Nanobody design against a phosphotransferase system EIIB domain

Target, a phosphotransferase system EIIB component type 2/3 domain-containing protein from Bacillota: MNRKPLVLVVCGAGTLTSVIASQGVEQGLKKRGITDVEIKVGRLDDIGRYADRITVLVASMNIRQKYDFPVINAISFLTGDEDGQERVVDKVADILKNK

Starting nanobody: EVQLVESGGGLVQAGGSLRLSCAASGFTFSNSVDGWYRQAPGKQRVVVASINVKGKGFYPDSVKGRFTISRDNAKNTVYLQMNSLKPEDTAVYYCAKAIIRGLDGDDHWGQGTQVTVSS

The two are predicted to dock like this:
Amino acid sequence: MNRKPLVLVVCGAGTLTSVIASQGVEQGLKKRGITDVEIKVGRLDDIGRYADRITVLVASMNIRQKYDFPVINAISFLTGDEDGQERVVDKVADILKNK
Amino acid sequence: EVQLVESGGGLVQAGGSLRLSCAASGFTFSNSVDGWYRQAPGKQRVVVASINVKGKGFYPDSVKGRFTISRDNAKNTVYLQMNSLKPEDTAVYYCAKAIIRGLDGDDHWGQGTQVTVSS
């Protein structure tokens, strides 16, 4: 009954920007040796749907609501800020290693 | 209104190459995220290439090393170079674009172009 940790990736501009961020996160996690993880792309409406499954939410916009799981701002994937992207992946990796 | 028109599809022998083009119109911005998706009969549409605002491409393992996405902002055109084609690459290929300004809006899609790879 153990489930993989869930990384939900969302963006307000539709699904393509979430796909970009999720591909970057997946690639960055693989580079750090983390592959036992479920990565899903979604829209803002999906946060409620998956709320009890989310280990970490990666969002390419400001999320003002408070949740019981960490929220990582990932606008660096939209802007192309490579250093910011690495910091996002580091934060996600740290969260996943502590689970 | 943003419009995307794919071209360059067709029939090709296994091992061959095709270059798909996605011509975009109806906007004045150059900052975009673009992608190529494909959908085989009876299967879900899946991403096979994406390109961020800085021009970095991302690919699933199934096509990595064979497919290359690129963008020419002066021509408002996105390309997918497909090399070493296999019969399992047979699908309808769609381009998609998200214009990045204000982070609002929906994805825009083309109508699709058929790629058929014969053995």

The site is largely helical and hydrophobic, with target L16, T17, V19 and I20 in one stretch and I75, L78 and T79 in another. Nanobody V33, Y37, V47, S50 and A98 meet the first stretch, and V53, I100 and L103 meet the second. Numbering is sequential along each chain and follows no antibody scheme.

All structures and effects on binding here are computed, not measured. Each round mutates the working design, the best nanobody so far, and is compared with it.

Round 1 combines S50→R in CDR2 with D107→G in CDR3, and the variant ranks lower. The model cannot place it reliably. The serine had hydrogen-bonded to target Q23 and the aspartate to target T15 and L16, so either loss could matter, as could the bulk of arginine.

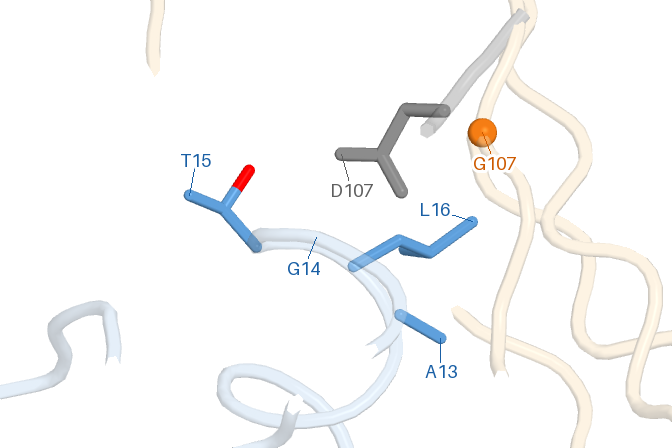
D107→G laid onto the earlier pose near target A13, G14, T15 and L16, with the old side chain gray, the new one orange and target residues blue. Only one of the repeated predictions is pictured each time, with dashes for its possible hydrogen bonds; the discussion ignores those that don't recur across predictions.

Round 2 tries K54→D in CDR2, which is predicted to be harmful. Lysine rests against target G80, whereas the aspartate variant has no dependable pose. Repulsion from nearby target D81 is a possible cause.

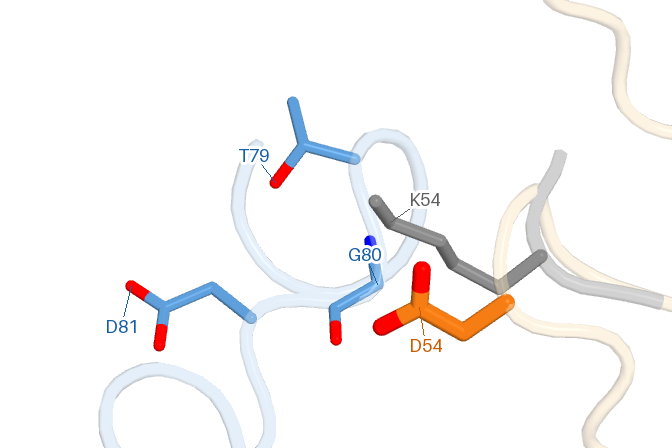
K54→D beside target T79, G80 and D81.

In round 3, G102→N and G105→L in CDR3 make the modelled interaction stronger, and both enter the working design. Position 102 has no lasting contact before or after. G105 only grazes the target G12–G14 loop, while leucine reaches target T17, S60 and L78. The pose shifts: nanobody Y37 and S50 gain hydrogen bonds to the target L16 backbone, and D61 loses its salt bridge with target K30. Burial of the leucine plausibly explains the gain, though neither mutation is tested alone.

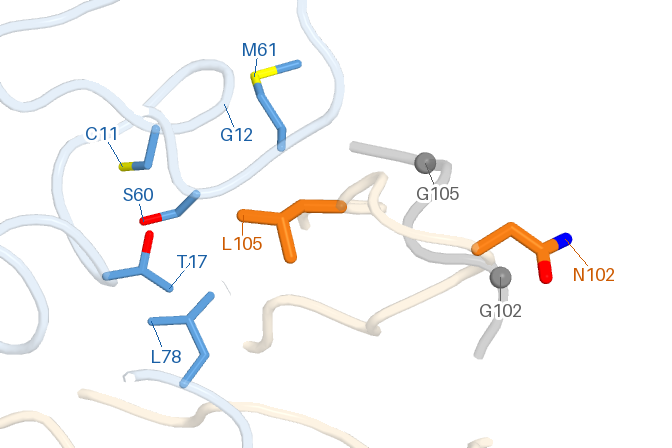
G105→L and G102→N, with the old binder laid onto the new pose, near target G12, T17, S60 and L78.

Round 4 makes Y59→L in CDR2 and ranks about the same, so the tyrosine stays. Both residues hydrogen-bond to target Q23 through their own backbone, which may be why the side chain matters little.

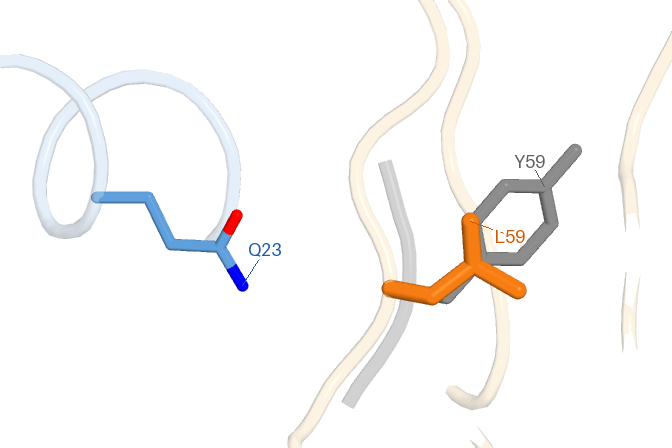
Y59→L beside target Q23.

Round 5 pairs V53→Y in CDR2 with I100→L in CDR3, a combination predicted to be harmless but no improvement, and it is not kept. Tyrosine preserves the backbone hydrogen bond with target L78 and the contact with T79, and also leans on L78. Leucine touches target I75 as isoleucine did.

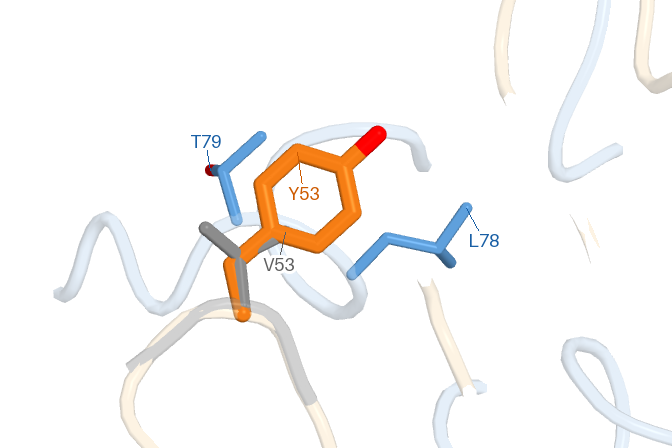
V53→Y beside target L78 and T79.

With V33→Y and V53→K in round 6, the nanobody is far less likely to bind, by the model. No reliable pose emerges. V33, in CDR1, sits among target L16, T17, I20 and L78, where an aromatic ring may not fit. The lysine could also contribute by bringing a charge next to target L78.

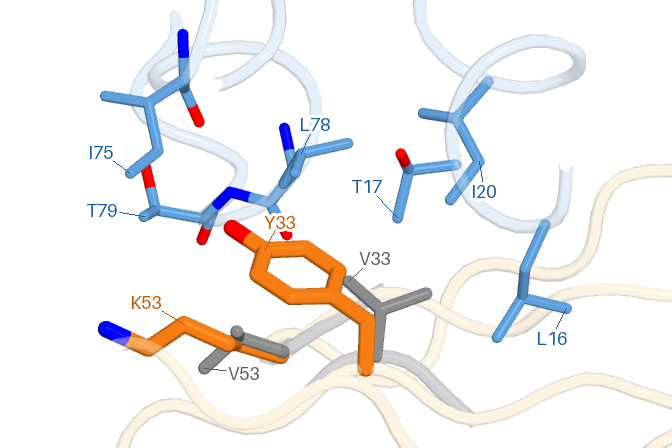
V33→Y and V53→K laid onto the earlier pose near target L16, T17, I20, L78 and T79.

Round 7 brings G35→A and L103→M, which together underperform in silico. Position 35, in CDR1, only brushes target L16 either way. Methionine keeps the contact with target I75 but lacks leucine's backbone hydrogen bond with target N62. The pose also moves, taking nanobody V33 off target T17 and L78, which may outweigh the contacts gained elsewhere.

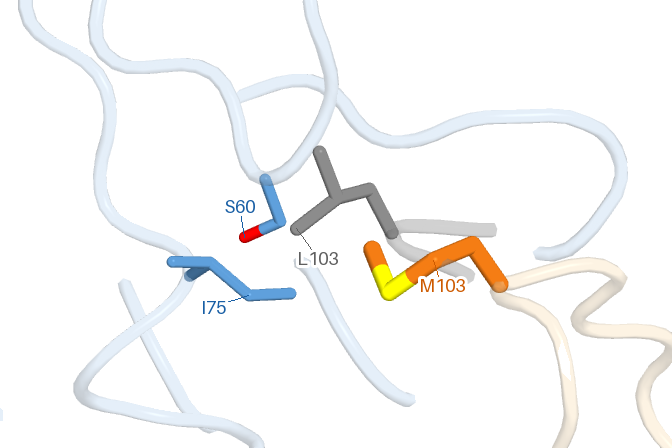
L103→M, with the old binder laid onto the new pose, near target S60 and I75.

Round 8 tests V33→L alone, and the modelled interaction gets much weaker. Valine's packing among target L16, T17, I20 and L78 gives way to an uncertain pose. Leucine is also hydrophobic, so the likely problem is shape: this space seems to suit a short, beta-branched side chain.

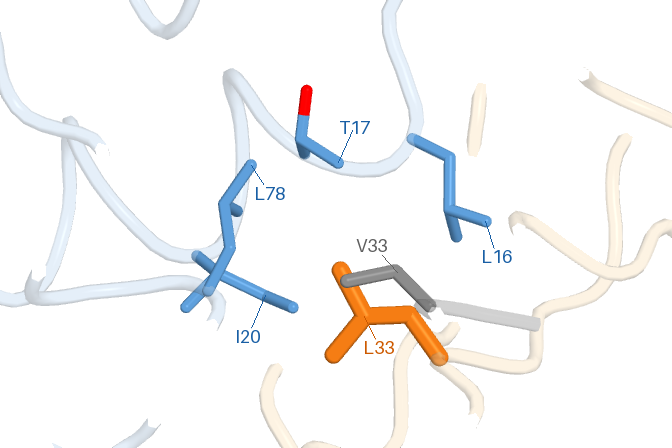
V33→L among target L16, T17, I20 and L78.

In round 9, R101→S leaves the ranking essentially unchanged and is not adopted. Neither residue holds a steady contact with the target from this CDR3 position.

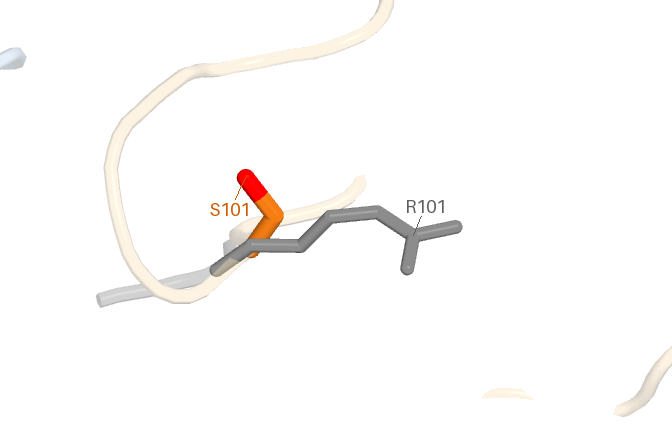
R101→S, with no target residue close enough to draw.

Round 10 introduces D107→L, which is predicted to be helpful and is carried forward. In the current pose, aspartate hydrogen-bonds to the backbone of target A13, and leucine packs against that residue instead. Nanobody L105 also gains contact with target A13, Y37 gains a hydrogen bond to target T15, and S50 settles against target L16. A nonpolar side chain may be cheaper to bury beside this loop than a carboxylate.

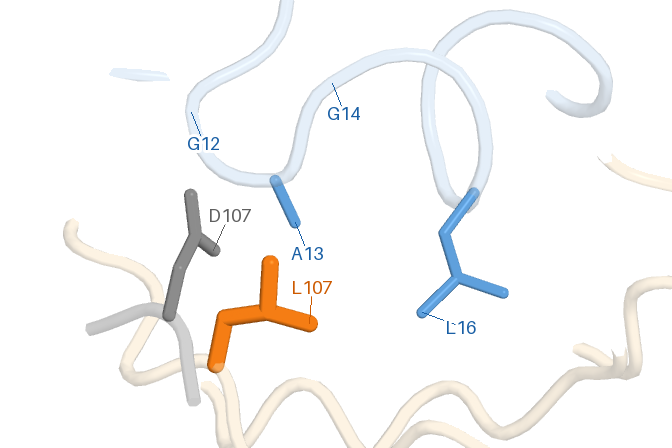
D107→L beside target G12, A13, G14 and L16.

Round 11, with V53→R and L103→T, ranks far lower. Arginine retains valine's contacts with target L78 and T79. Threonine lies against target N62 instead of I75, and nanobody I100 also loses its hold on target I75. Reduced hydrophobic packing or the added charge could be responsible.

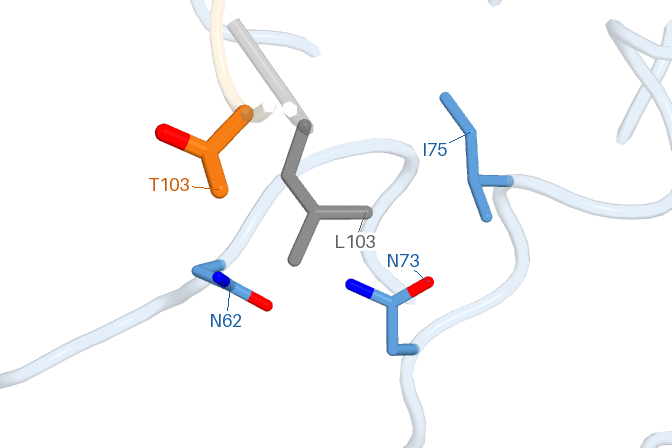
L103→T near target N62, N73 and I75.

In round 12, K54→N and L107→Y underperform by a wide margin in silico. Asparagine hardly reaches target G80, where lysine had rested. Tyrosine keeps the target A13 contact, touches L16 and hydrogen-bonds to T17, but nanobody Y37 loses its bond to target T15 and L105 leaves target A13. The ring may be crowding its neighbours, although the loss of lysine could matter too.

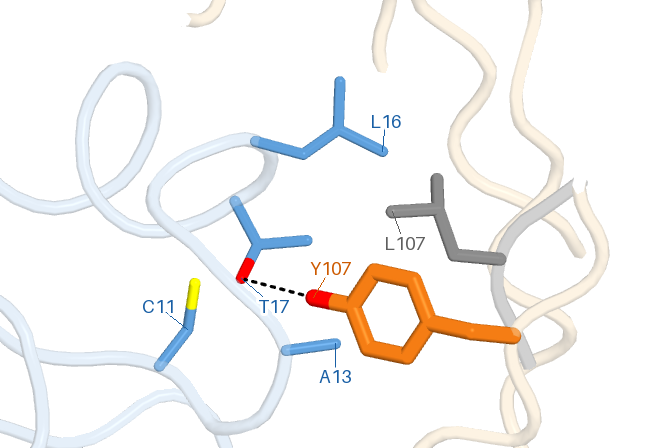
L107→Y among target C11, A13, L16 and T17.

Round 13 makes S50→T and Y59→W, and the modelled interaction weakens. Tryptophan keeps the backbone bond to target Q23. Serine had packed against target L16 and I20 and hydrogen-bonded to the L16 backbone, whereas threonine lies against target V19 and I20 without that bond. This makes position 50 the likelier cause.

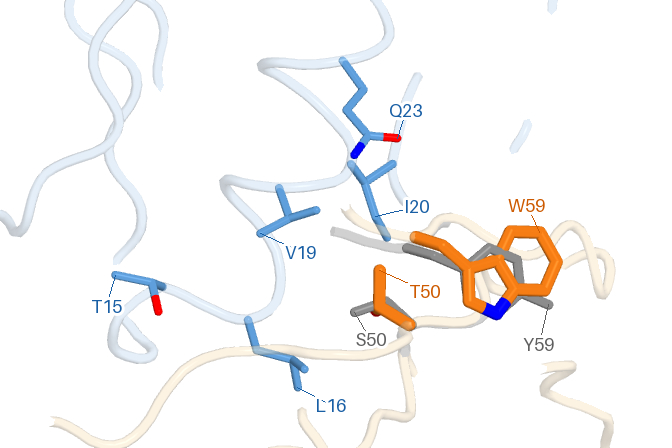
S50→T and Y59→W near target L16, V19, I20 and Q23.

Round 14 combines V53→A with L103→V, and the variant outperforms the working design in silico and replaces it. Alanine keeps the backbone bond with target L78 and the T79 contact. Position 103 moves from target I75 to N62, while nanobody I100 gains packing on target L78 and T79. The smaller side chains may let the loops sit closer, but their effects cannot be separated. Threonine at 103 made the same move in round 11, so that move alone explains neither outcome.

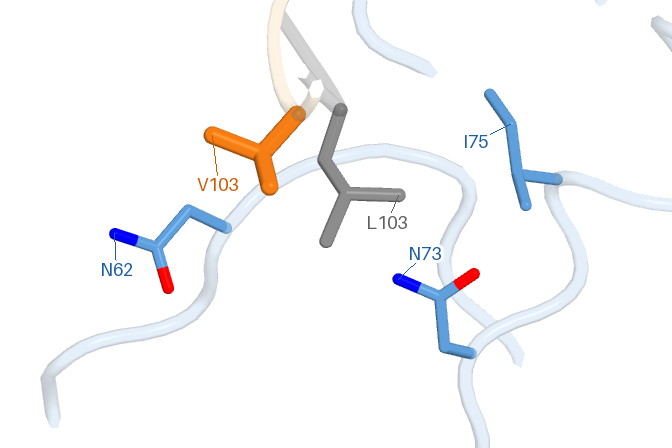
L103→V near target N62, N73 and I75.

Round 15 tries V33→N and I51→V, a pair predicted to be very harmful. Position 51, in CDR2, scarcely meets target I20 in either form. Asparagine adds a hydrogen bond to the target L78 backbone but gives up contact with L16, and nanobody N52 comes off target L78. The new bond probably does not repay placing an amide in such nonpolar surroundings.

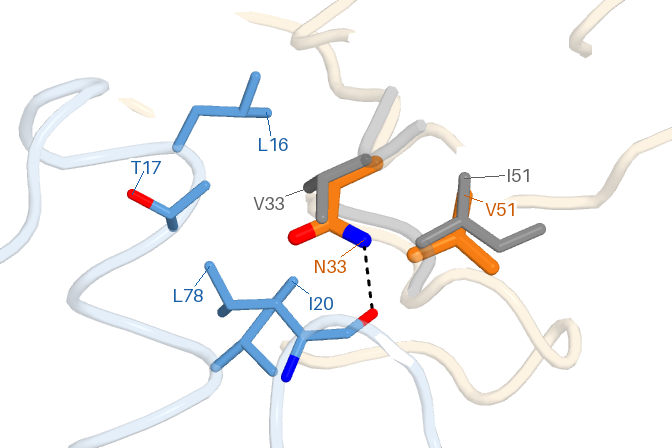
V33→N and I51→V near target L16, T17, I20 and L78.

After D34→E and S50→T in round 16, binding is much less likely, by the model. Both acidic residues only skim target L16 from CDR1. Threonine keeps serine's packing on target L16 and I20 but again lacks its hydrogen bond, and nanobody V33 loses contact with target I20. This again points to position 50, though the contacts do not clearly explain the larger drop.

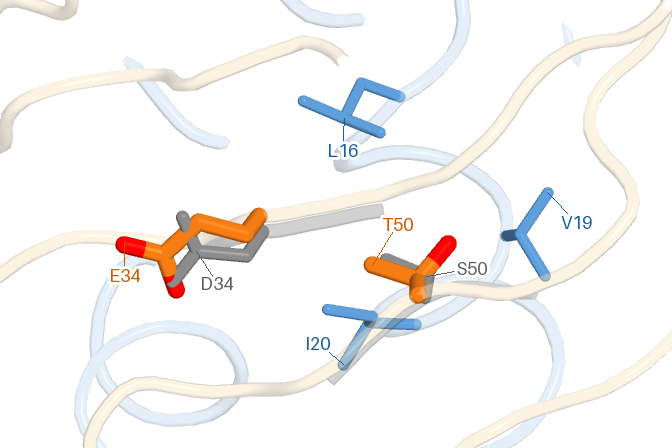
S50→T and D34→E near target L16, V19 and I20.

In round 17, A53→L with L107→F ranks far lower. Both keep their predecessors' contacts, leucine with target L78 and T79 and phenylalanine with target A13. Elsewhere, nanobody Y37 loses its bond to target T15, S50 its packing on target L16, and I100 its contact with target T79. The Y37 bond was also lost with tyrosine at 107, which suggests that a ring there disturbs the interface, though neither ring is tested alone.

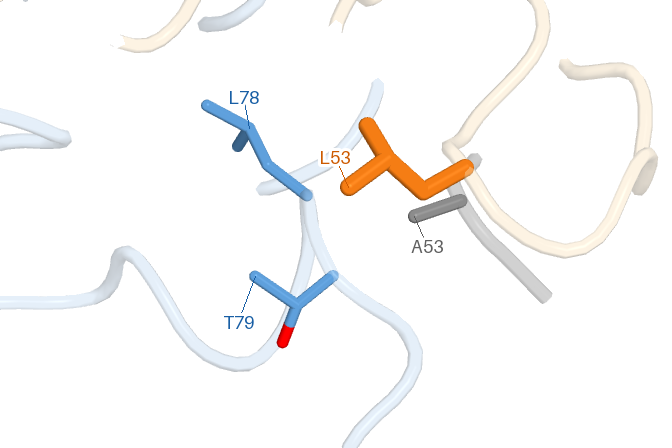
A53→L beside target L78 and T79.

The best design overall comes from round 14 and carries V53→A, G102→N, L103→V, G105→L and D107→L. It ranks far higher than the start, and its interface is predicted with moderate confidence.

Final nanobody: EVQLVESGGGLVQAGGSLRLSCAASGFTFSNSVDGWYRQAPGKQRVVVASINAKGKGFYPDSVKGRFTISRDNAKNTVYLQMNSLKPEDTAVYYCAKAIIRNVDLDLHWGQGTQVTVSS

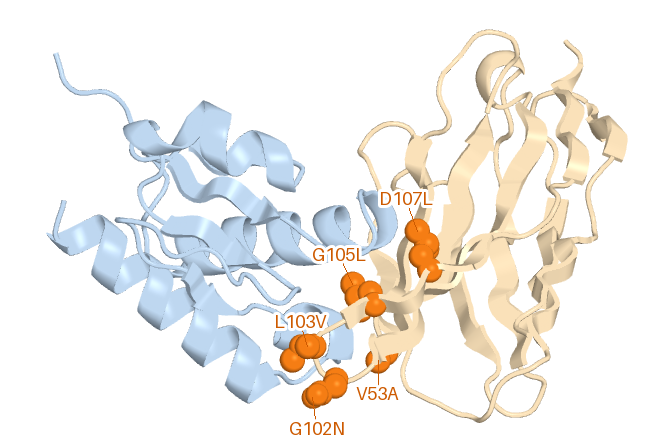
The whole final complex, with the target pale blue, the binder pale orange and side chains that differ from the start as orange spheres.

The predictions favor a binder that covers target L16, T17, I20 and L78 with compact side chains. At the centre are nanobody V33, where even leucine is poorly tolerated, and S50 and Y37, which hydrogen-bond to the target L16 backbone. In CDR3 they favor aliphatic residues: leucines at 105 and 107 by the target A13 loop, and I100 on target L78 and T79. Alanine at 53 and valine at 103 are favored as a pair, while positions 59 and 101 appear more permissive.

The predictions argue against a larger or polar residue at 33 and an aspartate in place of K54. On the weaker evidence of paired mutations, they also disfavor enlarging S50, a positive charge at 53 and an aromatic ring at 107.